# Changing a minibinder against a Lactococcus helical hairpin protein

The target, a helical hairpin domain-containing protein from Lactococcus (possibly one domain of it): MSKKKSIDDLVSALNFLSDNQVTNGEQFELLASKFDDMIAEIKSQLVTAEDKIIQLNLVLKTLSGASSDDEITKSKAKEKLQQMNIDPDTSVDLLEKQAEALVIEKNIIEDKLSEVINDLRLYENIKHTSDKERENDTVRNNEVKR

The starting design, a 70-residue minibinder: SEEAREERKERIKEVLRELIEALEEEAEGASPEDRRFIRVIIQALRVGIDEDPEGLAPVILEFIRQYRAR

Predicted starting complex, target first:
């Protein structure tokens, strides 16, 4: 009843259904724009992660350097933590561990960005190969003018 | 006919969905380089399948042809 089809079976079905159409340059461009959108989103995530790391490190310097008498500076640092959705009563030791976790998250985002950029490069190479084969077919067809 | 074209479009979409599943299984056993290539194919399928499945089909066939030729 439910039989898992191989990639070869699915390719054969797709060839039959598609009438062996030549690749559509517009569809390649649409897909490339989707990769660009993904890259822009990942870059936005990277900027957000970097900003969080910078602001948390500033809070850590403030809390570590403030004298016990400087309640205004400590209160501003705790306000900043609340804006970051961090419990303002979190110990310095735990905040340092959170900063370390954010660096790890940033590195994961950087790795993902590099991965998607490389995927787009591969995609563009596939399109280039396809375009080159189409150019060769056009030259061959133009050989017979009359 | 318009009914025949809509039926063919829906059949293409069904084949493309099944292809995503088969490619995901292929990727599980693939080398890191092959997995990257398969991932590009799957991503193209996911972003294009509902917008223009008939135009996507020859693109996917070209991706698979180049994957197999490596």
């Amino acid at each position: 009843m439910s039989k898992k089809k191989s990639i070869d079976d699915l390719v054969s079905a797709l060839n039959f259904l598609s009438d062996n159409q030549v690749t559509n340059g517009e569809q390649f461009e649409l897909l490339a724009s989707k990769f660009d959108d993904m890259i822009a989103e990942i870059k936005s995530q990277l900027v957000t992660a970097e900003d969080k790391i910078i602001q948390l490190n500033l809070v850590l310097k403030t809390l570590s350097g403030a004298s016990s008498d400087d309640e205004i500076t400590k209160s501003k640092a705790k306000e900043k933590l609340q804006q970051m959705n961090i419990d303002p009563d979190t110990s310095v030791d735990l905040l340092e561990k959170q900063a370390e976790a954010l660096v790890i998250e940033k590195n994961i985002i950087e790795d993902k960005l590099s991965e998607v950029i490389n995927d787009l490069r591969l995609y563009e190479n596939i399109k280039h190969t396809s375009d080159k084969e189409r150019e060769n077919d056009t030259v061959r067809n133009n050989e017979v003018k009359r | 006919s318009e009914e025949a074209r809509e039926e063919r479009k829906e059949r293409i979409k069904e084949v493309l969905r099944e292809l995503i599943e088969a490619l995901e299984e292929e990727a599980e056993g693939a080398s890191p380089e092959d997995r990257r290539f398969i991932r590009v194919i799957i991503q193209a399928l996911r972003v294009g399948i509902d917008e223009d499945p008939e135009g996507l089909a020859p693109v996917i066939l070209e991706f698979i042809r180049q994957y197999r030729a490596r």

The site is mostly helical. Binder helix 1 lies along target Ile7 to Leu17, helix 2 meets the regions around target Phe35 and Leu122, and helix 3 reaches both target Leu14 and Ile126. Below, residues belong to the binder unless marked as the target's.

All structures and binding effects described here are computed predictions, not measurements. Each trial alters the current lead, initially the starting design, and a change is kept only if it scores above that lead.

## Glu18Phe

Problem: What happens when an aromatic ring replaces a charge in helix 1?

Solution: Glu18Phe scores level with the current lead. Both side chains touch target Leu10, but phenylalanine gives up the salt bridge to target Lys5. Either that bridge matters little or the ring makes up for it.

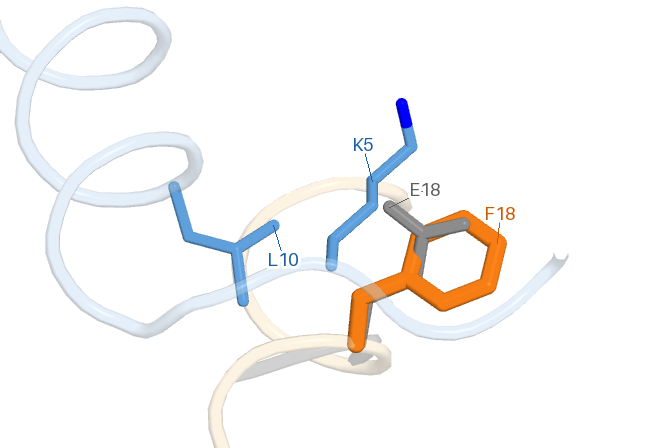
Glu18Phe beside target Lys5 and Leu10, with the old side chain gray, the new one orange and target residues blue. Throughout, dashed lines are the polar contacts of just the one model drawn; the text counts only contacts that most of the models share.

## Arg36Ala

Problem: How does helix 2 respond to trimming this arginine?

Solution: Arg36Ala is computed to be neutral. Arginine only grazes target Asn118, Asp119 and Leu122, and alanine still brushes the last, so there seems little to lose.

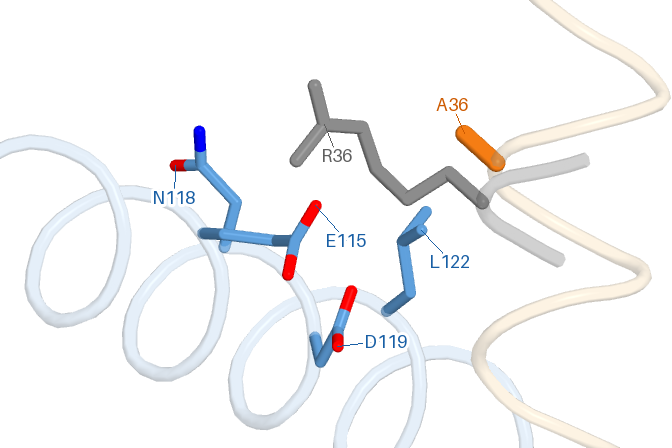
Arg36Ala with target Glu115, Asn118, Asp119 and Leu122.

## Val40Ile

Problem: What does an extra carbon do here in helix 2?

Solution: Val40Ile leaves the score about unchanged. Isoleucine keeps target Asp119 and trades target Tyr123 for Phe35 and Leu122, while Arg8 leaves target Leu17. Gains and losses may cancel.

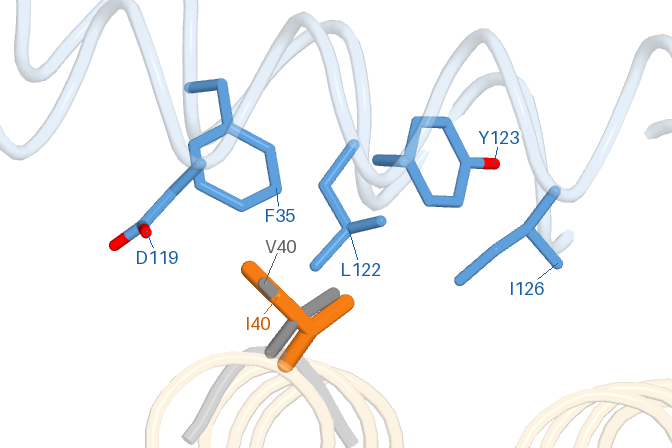
Val40Ile among target Phe35, Asp119, Leu122 and Tyr123.

## Phe37Trp

Problem: How does a larger ring fare in helix 2?

Solution: Phe37Trp scores above the current lead and is carried forward. Both rings rest against target Leu122 and Ile126, but tryptophan probably covers these nonpolar side chains more fully. Neighboring Arg36 also settles against target Asn118 and Leu122, forming a hydrogen bond to the former's backbone.

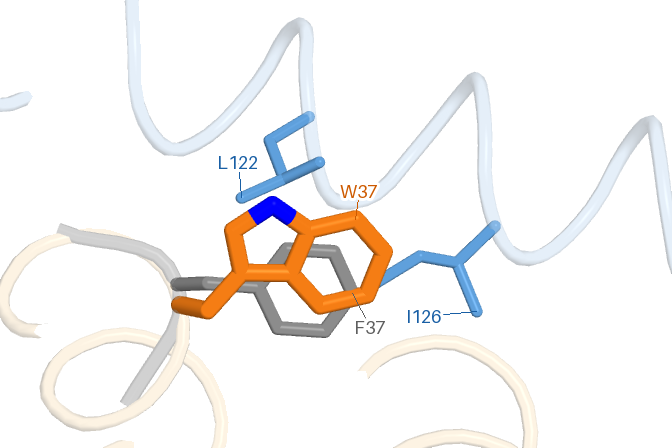
Phe37Trp against target Leu122 and Ile126.

## Ala22Met

Problem: What follows from lengthening this helix 1 side chain?

Solution: Ala22Met is computed to make no real difference. Methionine lies against target Ile7 and Leu10, which alanine only skims, and Phe63 gains target Leu31. However, Glu25 loses its salt bridge to target Lys4, perhaps offsetting the packing.

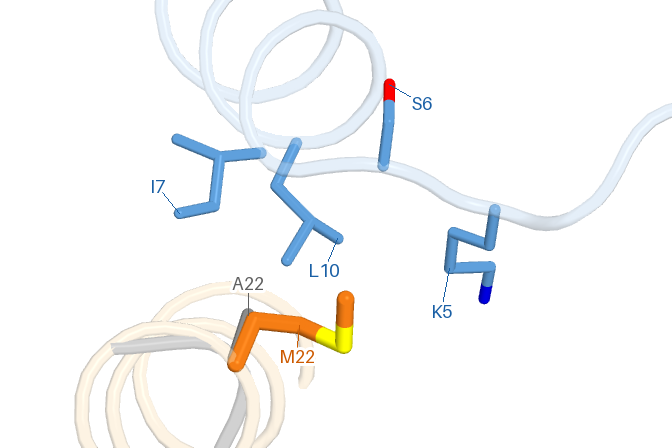
Ala22Met near target Lys5, Ile7 and Leu10.

## Ile64Met

Problem: Does side-chain branching matter at this helix 3 position?

Solution: Ile64Met scores alongside the current lead. Either residue covers target Val11, suggesting that both nonpolar shapes fit. New contacts from Ala22 to target Ile7 and Ile60 to target Leu14 bring no evident benefit.

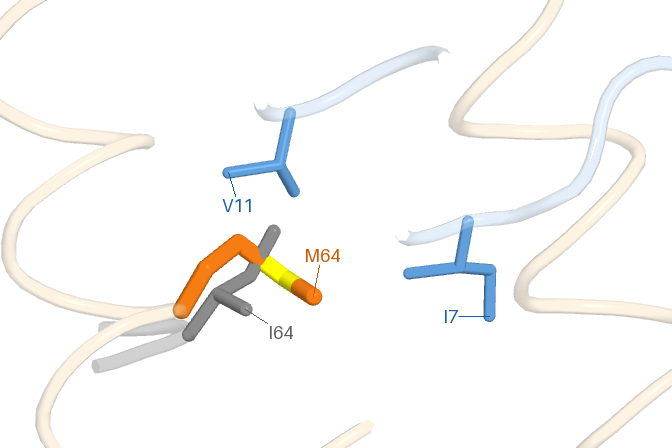
Ile64Met with target Ile7 and Val11.

## Gln66Glu

Problem: What if an amide in helix 3 becomes an acid?

Solution: Gln66Glu is computed to be unfavorable. Glutamate still touches target Ile126 but loses the hydrogen bond to its backbone and the contact with target Thr129. It also brings negative charge near target Glu133. The missing donor and the repulsion probably outweigh new hydrogen bonds from Pro58's backbone to target Thr23 and from Glu62 to target Ser130.

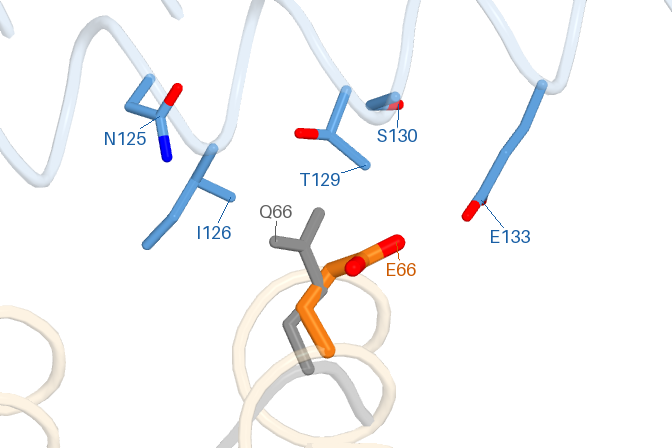
Gln66Glu near target Ile126, Thr129 and Glu133.

## Phe63Tyr

Problem: How does a hydroxyl affect this helix 3 ring?

Solution: Phe63Tyr scores below the current lead. Both rings meet target Phe28, Tyr123 and Ile126, so the contacts alone give no explanation. The hydroxyl may add unwelcome bulk and polarity in largely nonpolar surroundings.

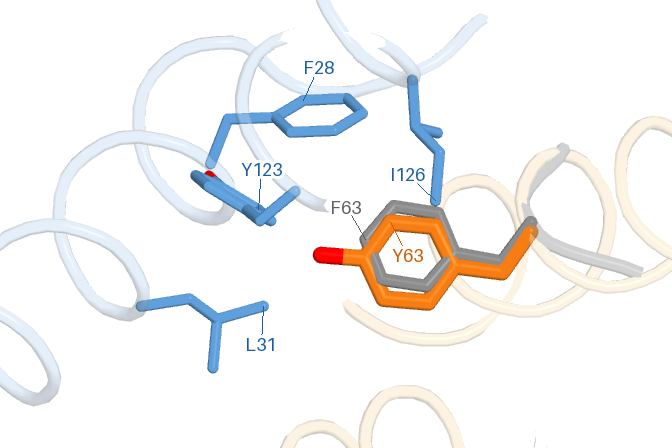
Phe63Tyr among target Phe28, Leu31, Tyr123 and Ile126.

## Asp50Ala

Problem: What comes of removing this acid from helix 2?

Solution: Asp50Ala is computed to be favorable and joins Phe37Trp in the current lead. Neither residue has a lasting target contact, so the effect is presumably indirect, perhaps through alanine's greater preference for helices. Elsewhere, Ala22 replaces Glu26 against target Ile7, Val47 gains target Leu30, and Glu62 reaches target Thr23.

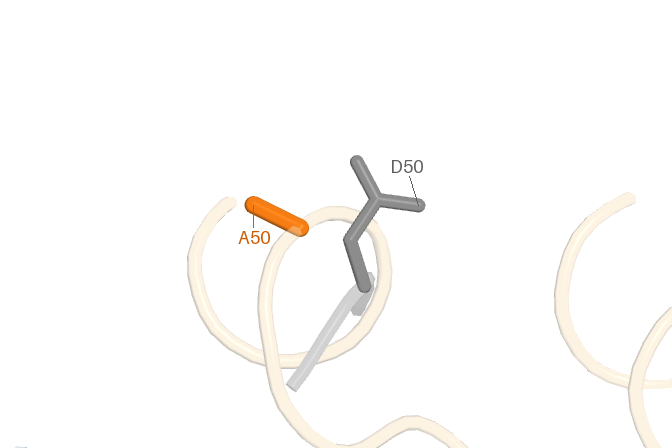
Asp50Ala, with no target residue close enough to draw.

## Glu7Ala

Problem: What about removing an acid early in helix 1?

Solution: Glu7Ala scores much like the current lead. Neither side chain engages the target consistently, which probably explains the indifference.

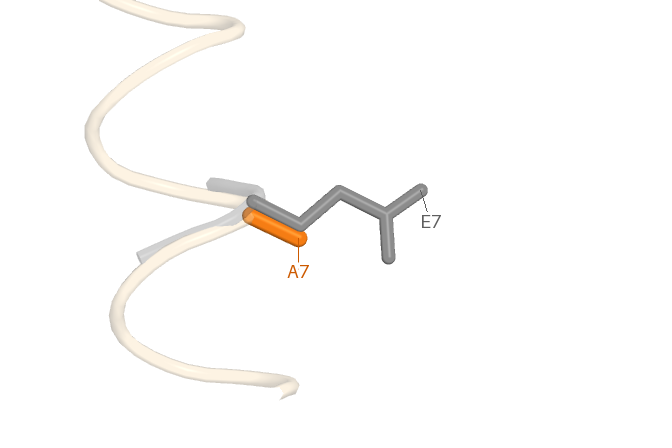
Glu7Ala, with no target residue near enough to show.

## Ala22Met with Ala50 present

Problem: How does methionine fare now that Ala22 rests against target Ile7?

Solution: Ala22Met is again computed to be neutral. Methionine extends the contact to target Lys5, Ser6 and Leu10, and Val40 gains target Tyr123, but Leu23 loses target Ile7. Touching more residues need not improve predicted binding.

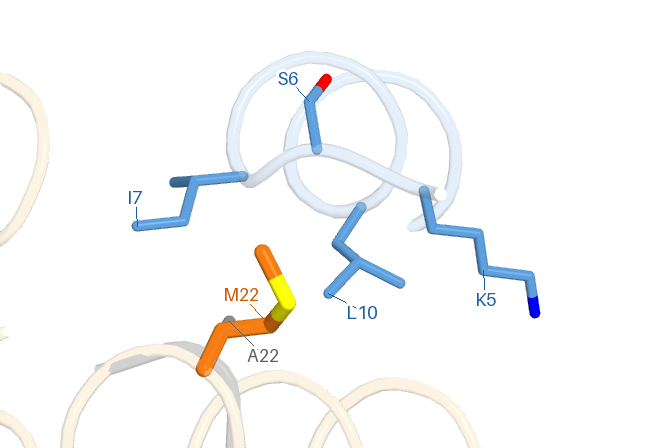
Ala22Met beside target Lys5, Ser6, Ile7 and Leu10.

## Gln43Pro

Problem: What does proline do within helix 2?

Solution: Gln43Pro scores below the current lead. Glutamine leans on target Phe35, whereas proline holds no lasting contact. Lacking a backbone NH for helical hydrogen bonding, proline may also distort the helix.

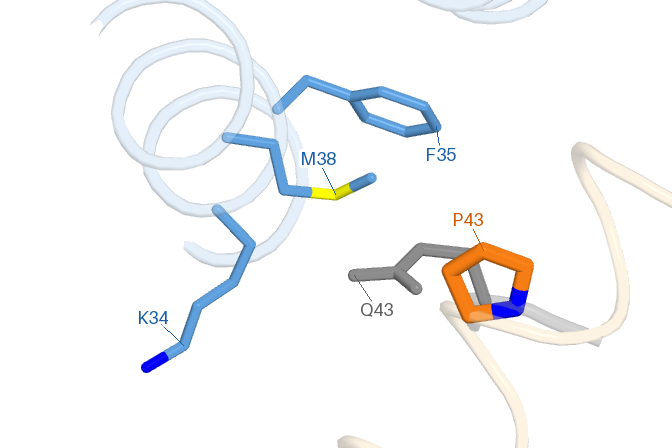
Gln43Pro facing target Lys34, Phe35 and Met38.

## Phe63Leu

Problem: What if this helix 3 ring becomes an aliphatic side chain?

Solution: Phe63Leu is computed to be favorable and enters the current lead. Leucine keeps target Tyr123 and Ile126 but releases Phe28 and Leu31; Ala44 and Leu56 also leave target Leu31. Meanwhile Val40 gains target Tyr123, Gln43 target Met38, and Glu51 target Lys34. Taken with the tyrosine result, this suggests that a smaller nonpolar residue lets helix 2 settle better.

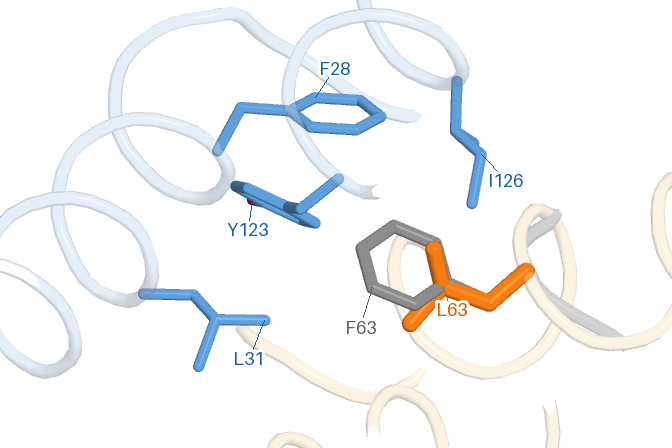
Phe63Leu among target Phe28, Leu31, Tyr123 and Ile126.

## Glu24Gln

Problem: Does the charge at this helix 1 position matter?

Solution: Glu24Gln scores on a par with the current lead. Neither acid nor amide keeps hold of the target, so the charge appears dispensable.

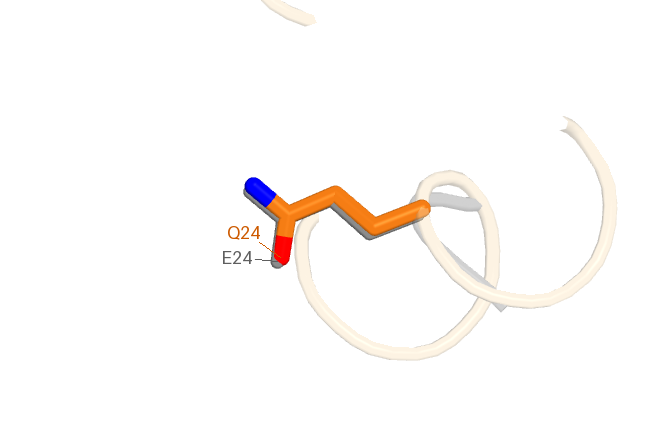
Glu24Gln, with no target residue within drawing range.

## Ala57Phe

Problem: How does a ring fare in place of this helix 3 alanine?

Solution: Ala57Phe is computed to be unfavorable. Phenylalanine keeps target Leu14 and adds Ser18, and Ala44 regains target Leu31, but Leu61 loses target Asn15. The ring may be too bulky for a close fit.

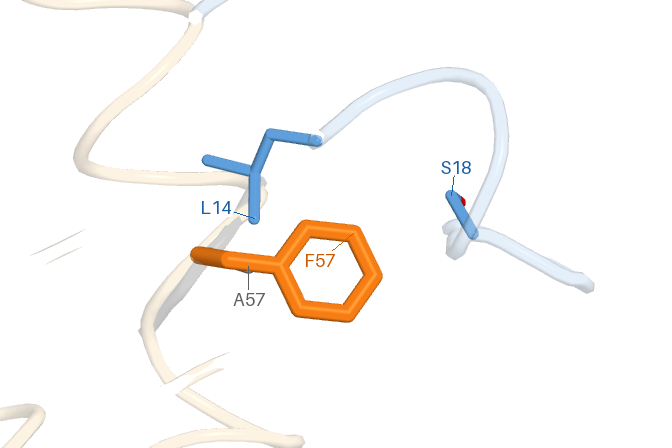
Ala57Phe against target Leu14 and Ser18.

## Glu7Ala with Leu63 present

Problem: How does this helix 1 change behave in the updated design?

Solution: Glu7Ala once more scores level with the current lead. As before, neither residue forms a stable target contact.

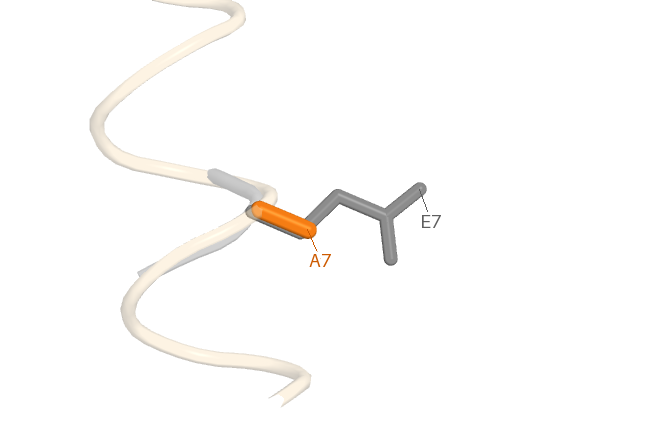
Glu7Ala, with no target residue close enough to appear.

## Leu19Glu

Problem: What happens when this helix 1 leucine becomes an acid?

Solution: Leu19Glu scores far below the current lead. Glutamate still meets target Leu10, but a charge against this nonpolar surface is probably costly. Helix 1 seems to loosen: although Glu26 reaches target Lys3, Arg11 loses target Leu17, and Val15 loses target Ala13 and Leu14.

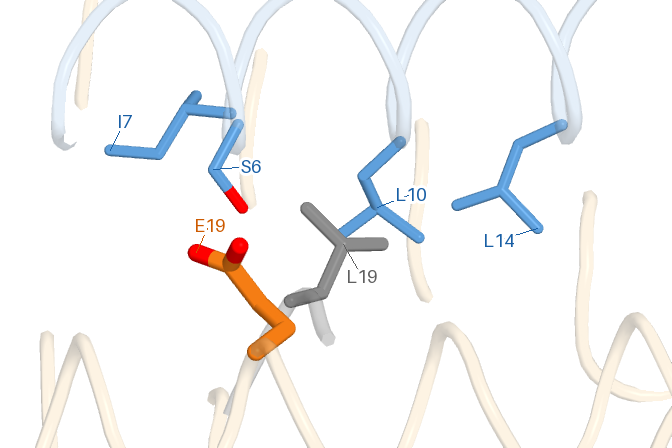
Leu19Glu near target Ile7, Leu10 and Leu14.

## Ile60Arg

Problem: What does a long, basic side chain do here in helix 3?

Solution: Ile60Arg is computed to be strongly unfavorable. Isoleucine sits against target Leu14, while arginine finds no lasting partner. Ala57 also loses target Leu14, Leu61 loses target Val11, and Arg36 loses its hydrogen bond to target Asn118. The large, charged residue probably disrupts the nonpolar patch, despite new contacts from Leu19 to target Ile7 and Ala44 to target Leu31.

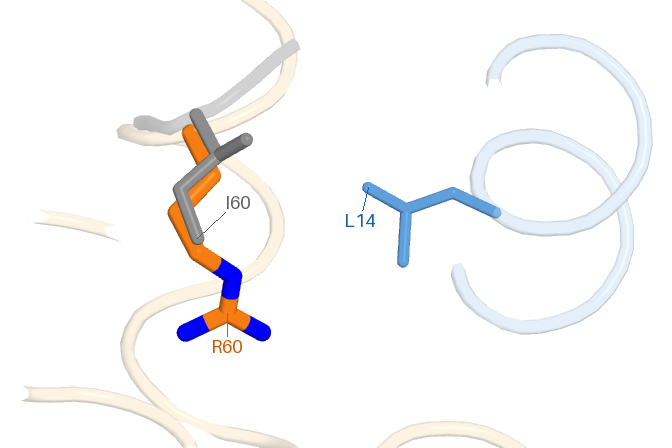
Ile60Arg beside target Leu14.

## Leu45Ala

Problem: What is the effect of shortening this helix 2 leucine?

Solution: Leu45Ala scores about even with the current lead. Neither residue engages the target steadily. Leu23 loses target Ile7, Val40 target Leu122, and Leu56 target Gln27, apparently at little cost.

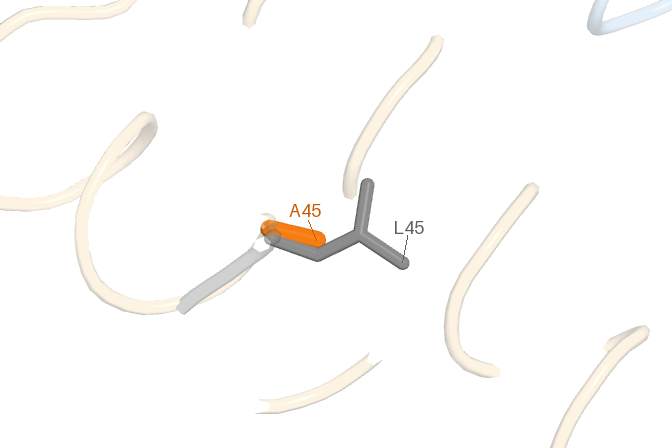
Leu45Ala, with no target residue near enough to draw.

## The resulting design

The best design carries Phe37Trp/Asp50Ala/Phe63Leu. It scores far above the start, and its interface is predicted with confidence.

Its sequence: SEEAREERKERIKEVLRELIEALEEEAEGASPEDRRWIRVIIQALRVGIAEDPEGLAPVILELIRQYRAR

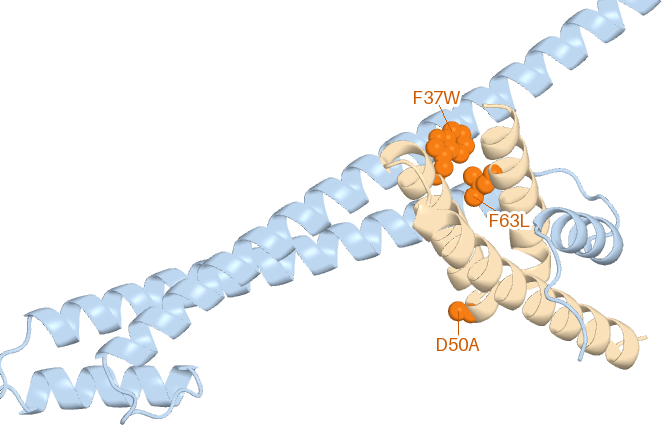
The whole final complex, with the target pale blue, the binder pale orange and side chains that differ from the start as orange spheres.

## What this target wants from a binder

The predictions favor nonpolar cover for two target patches. At target Leu10, Val11 and Leu14, they favor Leu19 and Ile60, with a small residue at 57 and either isoleucine or methionine at 64. At target Leu122, Tyr123 and Ile126, they favor a broad tryptophan at 37 and leucine rather than a ring at 63.

Around these patches, the predictions favor Gln66, which can donate a hydrogen bond to the backbone of target Ile126, along with Gln43 against target Phe35 and alanine over aspartate at 50. Modelled salt bridges, including Arg39 to target Glu115 and Asp119, line the interface, though most are untested.

Above all, the predictions argue against charged replacements like those at 19 and 60. They also disfavor proline at 43, a ring at 57 and glutamate at 66, near target Glu133.